Substitutions in a nanobody designed against a LuxR-related regulator

The target is a LuxR C-terminal-related transcriptional regulator from Pseudomonadota.

Target sequence: LKGRQLGADDYVTKPIDFDVLGTIIAARLAHVARTDVWVRDVQLNDREVETLTWVARGKTSVEIAQILALSKRTVDFHIDNAREKLGVSTRTEAAIKAVTGRLIDP

Starting nanobody, numbered sequentially along the chain: QVQLQESGGGLVQPGGSLRLSCAASGSTSSIIAMGWYRQVPGKERELVATITSGGRIRFADSARGRFTISRGNAKNTVYLQMNNLKPEDTAVYYCWSLYNDGGDRETWGQGTQVTVSS

Structure prediction before any mutation:
Amino acid sequence: LKGRQLGADDYVTKPIDFDVLGTIIAARLAHVARTDVWVRDVQLNDREVETLTWVARGKTSVEIAQILALSKRTVDFHIDNAREKLGVSTRTEAAIKAVTGRLIDP
Amino acid sequence: QVQLQESGGGLVQPGGSLRLSCAASGSTSSIIAMGWYRQVPGKERELVATITSGGRIRFADSARGRFTISRGNAKNTVYLQMNNLKPEDTAVYYCWSLYNDGGDRETWGQGTQVTVSS
């Protein structure tokens, strides 16, 4: 993890304070966890979890269809259903929200 | 297995309305979702609307606000009410279902023609 300052690595006169960095990172993680509390009410079924996990791994719907032996249409149906349950506009947002909310583990 | 039978297509003037019906038979308790796709010759079938067994509804952007989808009382029949029809809605409309038979399976009806022409 890099600290909040970029470009300071060329200077060795002021070392990075890892206690401060750790505190900033912990505060960011606690805020994210609190922000995502409402995601616990979202229930994804097994196919939604499975397809969205492959989205998080960077696969296209065509590739996911091949991996799971489903039609692209069926893959898109599960991804769209998951996206609507998560209340987001894109499949990328759905994957990120699902990872953040611990609904999937890519 | 699940089998689908559509009805209700036809010729209508722009601005008009049609109601499509799709009746499912066979292993209907295994249905995950039903809905409608449409196809213009030379193009892939595109989504119009779906409804899950739990009642979640999804529309394509082109249908939103003009079409509604509903289920009959027995939940084996799905209706597509199409209002304010436009010439670009002209297509063969296919009923579609996703069902679980040891895995996700799809089935299609034979299609019903909708033609919107002045």
């Amino acid at each position: 993890l890099k600290g909040r300052q970029l470009g300071a690595d060329d200077y060795v006169t002021k070392p990075i304070d890892f206690d401060v960095l750790g505190t900033i990172i912990a505060a960011r993680l606690a805020h994210v966890a609190r922000t995502d509390v409402w995601v616990r009410d979202v229930q994804l079924n097994d196919r939604e979890v499975e397809t969205l996990t492959w989205v998080a791994r960077g696969k296209t719907s065509v590739e996911i269809a091949q991996i799971l032996a489903l039609s692209k249409r069926t893959v898109d149906f599960h991804i769209d259903n998951a996206r609507e349950k998560l209340g987001v506009s894109t499949r990328t947002e759905a994957a990120i929200k699902a990872v953040t909310g611990r609904l999937i583990d890519p | 297995q699940v089998q689908l039978q559509e009805s209700g297509g036809g010729l209508v003037q722009p601005g008009g309305s049609l109601r499509l019906s799709c009746a499912a038979s066979g292993s209907t308790s295994s249905i995950i979702a039903m809905g409608w796709y449409r196809q213009v010759p030379g193009k892939e079938r595109e989504l119009v609307a779906t409804i899950t067994s739990g009642g979640r509804i999804r529309f394509a952007d082109s249908a939103r606000g003009r079409f509604t989808i509903s289920r009959g009382n027995a939940k084996n029949t799905v209706y597509l009410q199409m209002n304010n029809l436009k010439p670009e809605d002209t297509a063969v409309y296919y009923c579609w279902s996703l069902y679980n038979d040891g895995g996700d399976r799809e089935t299609w009806g034979q299609g019903t023609q909708v033609t919107v022409s002045s």

All structures and outcomes described here are computed predictions, and none comes from an experiment.

The first design makes two substitutions in the binder's CDR3, D104Y and E106M. D104 forms a salt bridge with the target's R47, hydrogen-bonds to its H78 and lies against its L70 and T74. E106 pairs with the target's R73 and hydrogen-bonds to its S71. The predicted effect is strongly negative, and the starting design is kept. No reliable binding pose emerges. Losing both carboxylates opposite arginines is a likely cause, though the two substitutions cannot be judged separately.

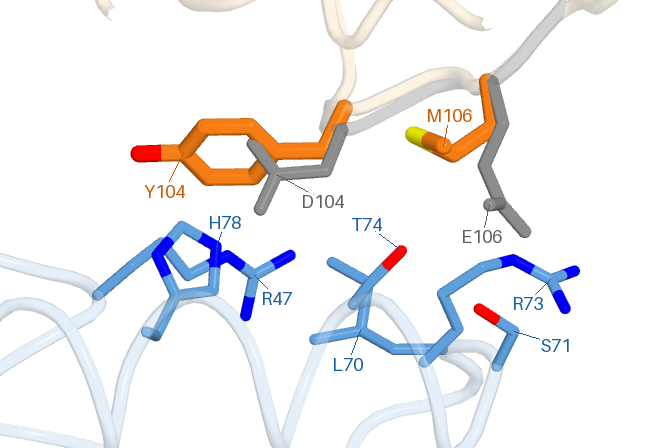
D104Y and E106M overlaid on the earlier pose near target R47, S71, R73 and H78, with old side chains in gray, new ones in orange and target residues in blue. These views use one predicted model apiece and draw its polar contacts as dashes; a bond that most other predictions lack is treated as absent in the text.

The next design carries I57T and R58N in CDR2. I57 has no consistent contact, while R58 forms a salt bridge with the target's D80 but also lies near its positively charged R83. The pair outperforms the starting design in silico and is carried forward. N58 hydrogen-bonds to D80, and T57 only grazes the target's E84. A neutral amide may suit this patch of mixed charge by engaging the acid without repelling the arginine, but this design alone cannot assign the credit.

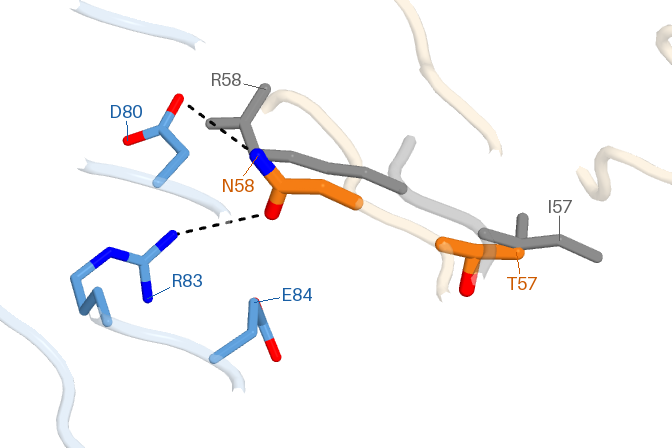
I57T and R58N with target D80, R83 and E84.

In CDR1, A33G removes a methyl group that rests on the target's F77. Predicted binding is stronger, so G33 joins the best design so far. The glycine hardly meets F77, while the binder's N58 now also packs against the target's D80. Taking away the side chain may leave more room for the aromatic ring and let CDR2 settle closer.

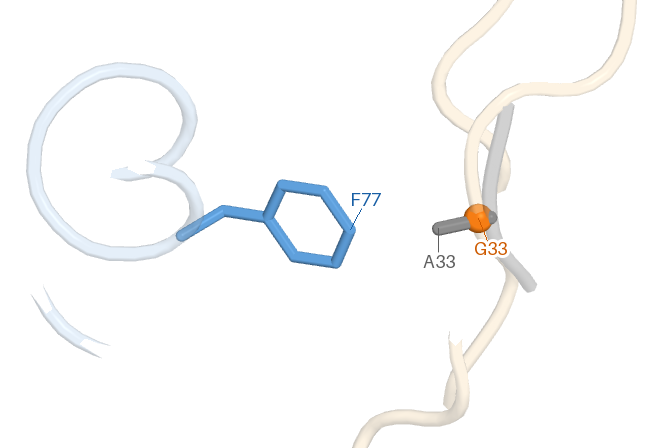
A33G beside target F77.

G33T and L98F then enlarge two binder residues around that ring. G33 just brushes the target's F77, and L98, in CDR3, lies against its T74 and F77. This design underperforms badly in silico and is dropped. It yields no dependable pose. Crowding around F77 is plausible, although either substitution could be responsible.

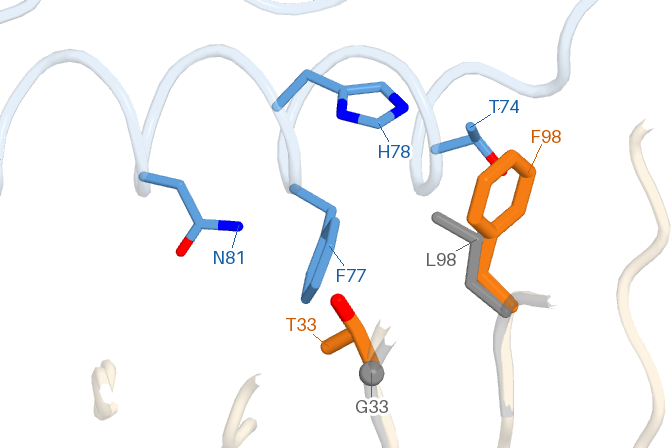
G33T and L98F overlaid on the earlier pose, with target T74, F77, H78 and N81.

R56Y and N58F place two aromatic side chains in CDR2. In the best design so far, R56 lies along the target's E84 and K85, close to the lysine's like charge, and N58 packs against the target's D80 and hydrogen-bonds to both D80 and R83. Predicted binding is weaker, and neither substitution is kept. Y56 rests on K85, F58 rests on D80 and R83, and the binder's T52 gains contact with the target's N81. The added packing apparently does not make up for the hydrogen bonds lost at position 58.

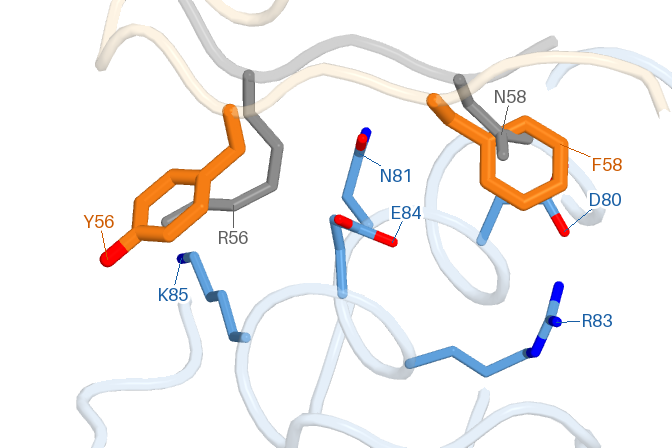
R56Y and N58F with target D80, N81, R83, E84 and K85.

T50P alters a CDR2 threonine that sits against the target's F77. The predicted effect is negative, so T50 stays. The proline makes only glancing contact with the target's F77 and D80. The binder's T52 shifts from F77 to the target's E84, and N58 loses its hold on D80. Proline restricts the backbone and lacks an amide hydrogen, so it may distort the strand that positions these neighbors.

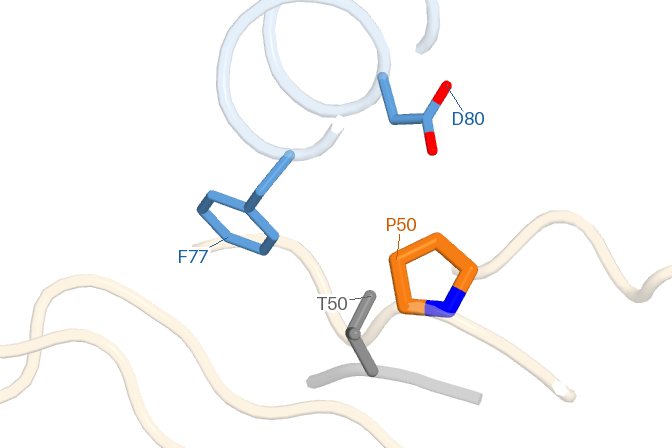
T50P with target F77 and D80.

N58F is now tested alone, replacing the asparagine that hydrogen-bonds to the target's D80 and R83. It underperforms the best design so far in silico and is set aside. The phenyl ring lies against the target's D80, N81 and E84 but can replace neither hydrogen bond. This polar surface seems to reward polar partners over bulk. Since N58F is unfavorable by itself, the earlier pairing says little about R56Y.

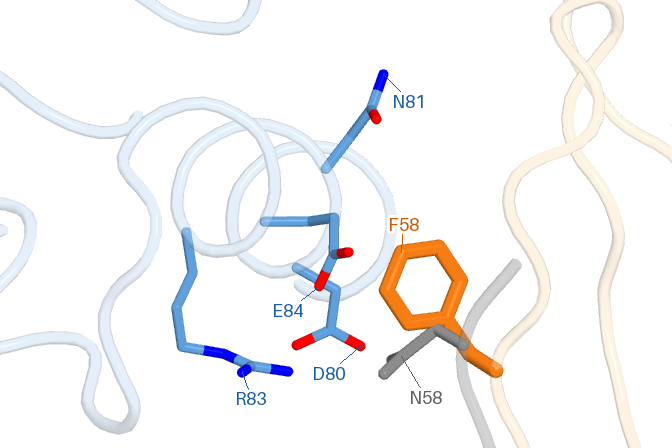
N58F with target D80, N81, R83 and E84.

At the base of CDR3, W96I exchanges a tryptophan that touches both R73 and F77 of the target for a smaller, branched side chain. Predicted binding is much weaker, and W96 is retained. The complex has no trustworthy pose. An indole offers a broad, flat face to arginine and phenylalanine side chains, and isoleucine probably cannot span the same space.

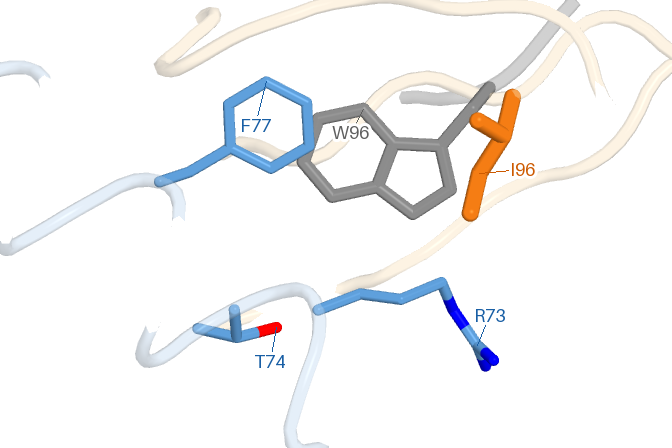
W96I with target R73, T74 and F77.

G33S adds a small polar side chain where the binder's glycine lightly touches the target's F77. The predicted effect is sharply negative, leaving glycine in place. S33 does pack against F77, but the binder's T50 loses its contact with the ring. As with the original alanine, a side chain here may hinder the seating of F77, and a hydroxyl pressed against a nonpolar surface could add to the cost.

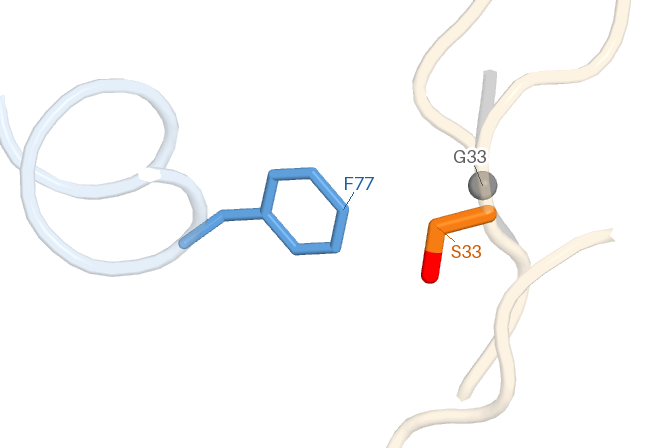
G33S beside target F77.

D104E and E106Y lengthen one CDR3 acid and make the other aromatic. D104 contacts the target's R47, L70, T74 and H78, while E106 bonds to its S71 and both packs and pairs with its R73. In silico, the design underperforms by a wide margin and is discarded. No convincing pose is found. Keeping a negative charge at 104 is not enough in this combination, but the fault could lie with the longer side chain, the lost salt bridge at 106, or both.

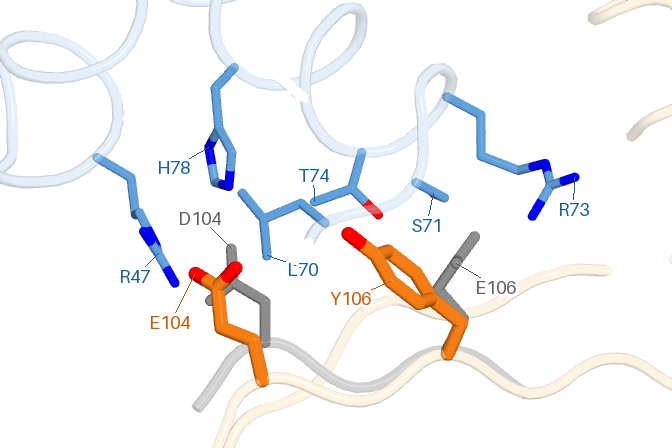
D104E and E106Y overlaid on the earlier pose, with target R47, L70, S71, R73, T74 and H78.

R56T shortens and neutralizes the binder arginine that runs along the target's E84 and K85. Predicted binding is stronger, and this becomes the best design so far. T56 and T52 both pack against the target's N81. The framework residue R64 gains a salt bridge with E84, though it also approaches the like charge of the target's R83. The binder's D104 and E106 lose some packing against the target's R47 and R73 but keep their salt bridges. The benefit may come from relieving the repulsion with K85 and letting CDR2 fit against N81.

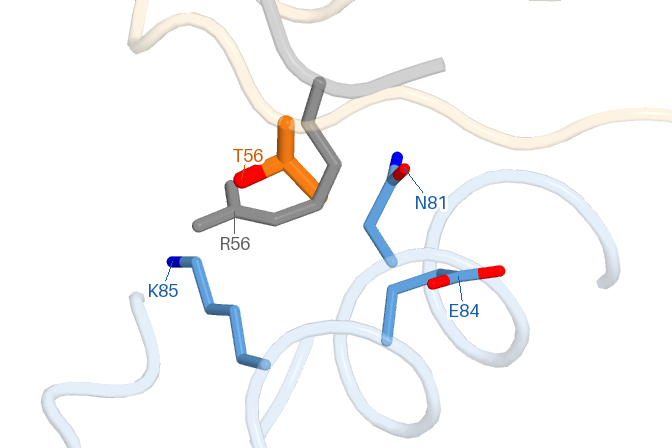
R56T with target N81, E84 and K85.

T57I restores the original isoleucine at a binder position that only skims the target's E84. The predicted effect is essentially neutral, and T57 remains. I57 makes the same marginal contact, and the binder's R64 is no longer close to the target's R83. Position 57 seems to matter little, which suggests that R58N supplied the earlier gain from I57T and R58N together.

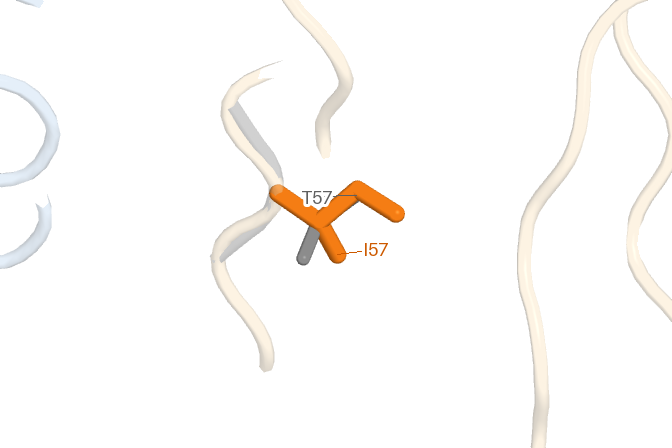
T57I, with no target residue near enough to be drawn.

W96M puts a flexible, sulfur-containing chain in place of the binder's indole against the target's R73 and F77. Predicted binding is far weaker, so the tryptophan stays. M96 finds no stable contact, although the binder's E106 gains packing against R73 and a hydrogen bond to the target's T74. Together with W96I, this suggests that hydrophobicity alone is insufficient and that the ring's size and shape matter.

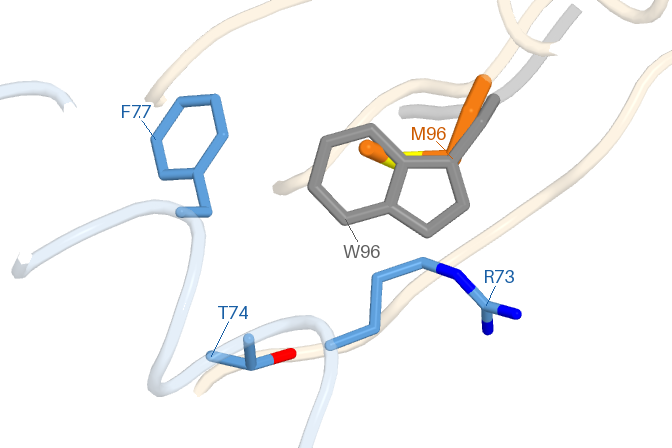
W96M with target R73, T74 and F77.

D104G removes the binder side chain that pairs with the target's R47, hydrogen-bonds to its H78 and touches its L70 and T74. The design underperforms severely in silico and is not kept. G104 makes no lasting contact. This single substitution points to the aspartate as an anchor in its own right, though glycine may also loosen the loop.

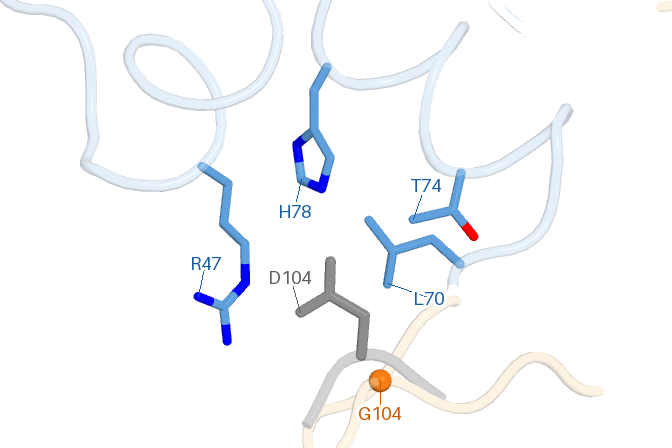
D104G with target R47, L70, T74 and H78.

D104S offers a short, uncharged hydroxyl at the same site, where the aspartate links the target's R47 and H78. The predicted effect is strongly negative, and D104 is again retained. S104 barely reaches the target's L70, and both the salt bridge and the hydrogen bond are gone. Polarity alone appears inadequate without the charge and reach of the carboxylate.

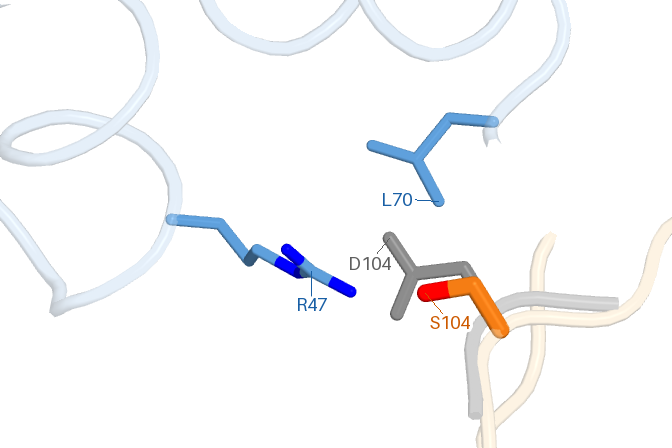
D104S near target R47 and L70, with the earlier binder overlaid on the new pose.

G33V and D101G are introduced together. G33 has faint contact with the target's F77, and D101, in CDR3, has no regular partner. Predicted binding is much weaker, and both are dropped. G101 also stays free of the target. The binder's V33 and I32 pack on F77 and its E106 gains a hydrogen bond to the target's T74, but T50 loses F77, and T52 and T56 lose the target's N81. As with serine, a side chain at 33 seems to displace CDR2, although a contribution from D101G cannot be excluded.

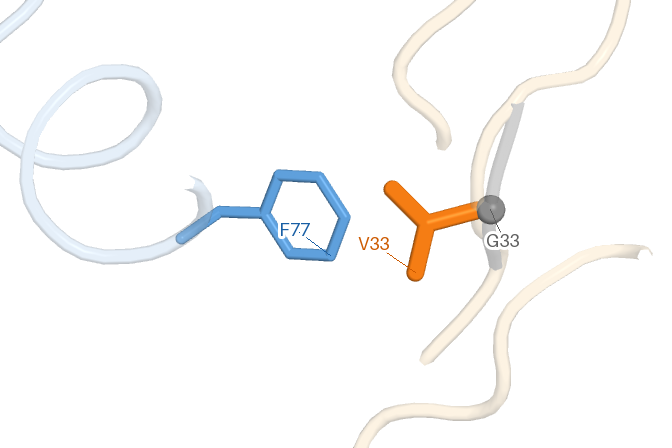
G33V beside target F77, with the earlier binder overlaid on the new pose.

N58W and L98T alter both CDR2 and CDR3. N58 hydrogen-bonds to the target's D80 and R83 and packs against its D80 and E84, while L98 lies on its T74 and F77. The pair greatly underperforms in silico and is rejected. The nanobody adopts a different pose, with W58 against the target's W54 and I67, and T98 touching the target's A69 and hydrogen-bonding to its backbone. These new contacts probably reflect loss of the original fit, which cannot be attributed to either substitution alone.

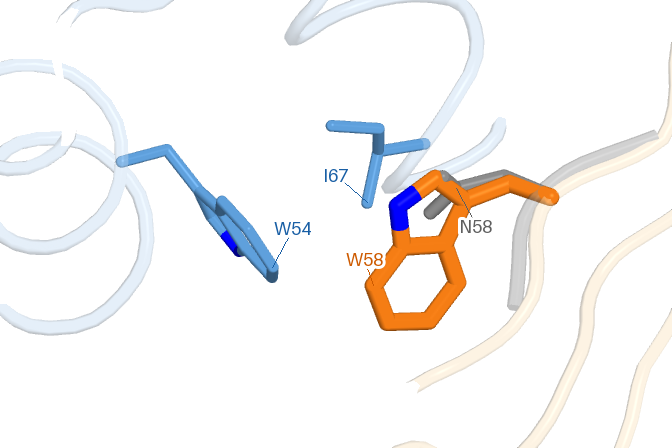
N58W near target W54 and I67, with the earlier binder overlaid on the new pose.

T52V swaps a hydroxyl for a methyl group on a binder residue that touches the target's F77 and N81. The predicted effect is negative, so T52 is kept. V52 holds both contacts, while the binder's T56 moves from N81 to the target's E84. Elsewhere, D104 regains packing on the target's R47, E106 hydrogen-bonds to its T74, and R64 is no longer near its R83. The contacts do not clearly explain the result, though a hydroxyl may be the better neighbor for the amide of N81.

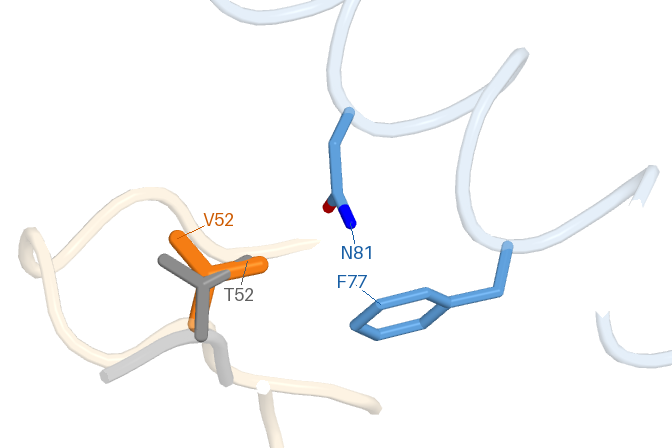
T52V with target F77 and N81.

N58D turns the binder amide that bonds to the target's D80 and R83 into an acid of nearly the same shape. Predicted binding is far weaker, and the asparagine remains. D58 has no persistent contact with the target. A carboxylate cannot donate a hydrogen bond to D80, and repulsion from D80 and the nearby E84 probably outweighs any attraction to R83.

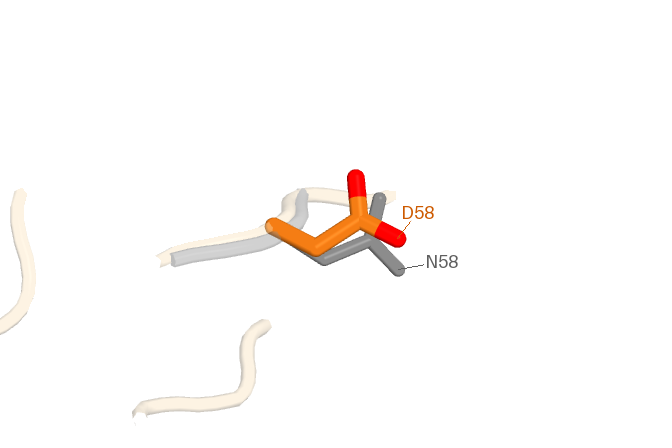
N58D with the earlier binder overlaid on the new pose and no target residue near enough to be drawn.

The best design overall carries A33G, R56T, I57T and R58N. It far outperforms the starting nanobody in silico, and its interface is predicted with confidence.

Final sequence: QVQLQESGGGLVQPGGSLRLSCAASGSTSSIIGMGWYRQVPGKERELVATITSGGTTNFADSARGRFTISRGNAKNTVYLQMNNLKPEDTAVYYCWSLYNDGGDRETWGQGTQVTVSS

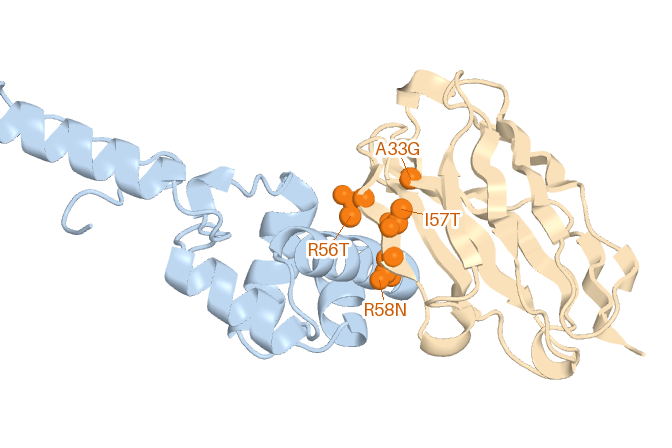
The final complex, with the target in pale blue, the binder in pale orange and the side chains that differ from the start as orange spheres.

For this target, the predictions favor a binder that surrounds F77 without crowding it. The binder's W96, L98, T50 and T52 provide the packing, while position 33 does best as glycine. The large aromatic side chain at 96 also meets the target's R73, as do the framework residues Y37 and W108, and neither isoleucine nor methionine can stand in for it.

Opposite the target's R47 and R73, the predictions favor acids. The binder's D104 pairs with R47 and bonds to the target's H78, and E106 pairs with R73 and bonds to the target's S71. The evidence is firmest for D104, since E106, like L98, changes only alongside other substitutions.

Along the target's D80, N81, R83, E84 and K85, the predictions favor compact, neutral, polar side chains in CDR2: asparagine at 58 and threonine at 52 and 56, with the framework's R64 reaching E84. Position 57 accepts threonine or isoleucine. They disfavor a side chain at 33, proline at 50, a charge or an aromatic ring at 58, arginine beside the target's K85, and loss of the carboxylate at 104.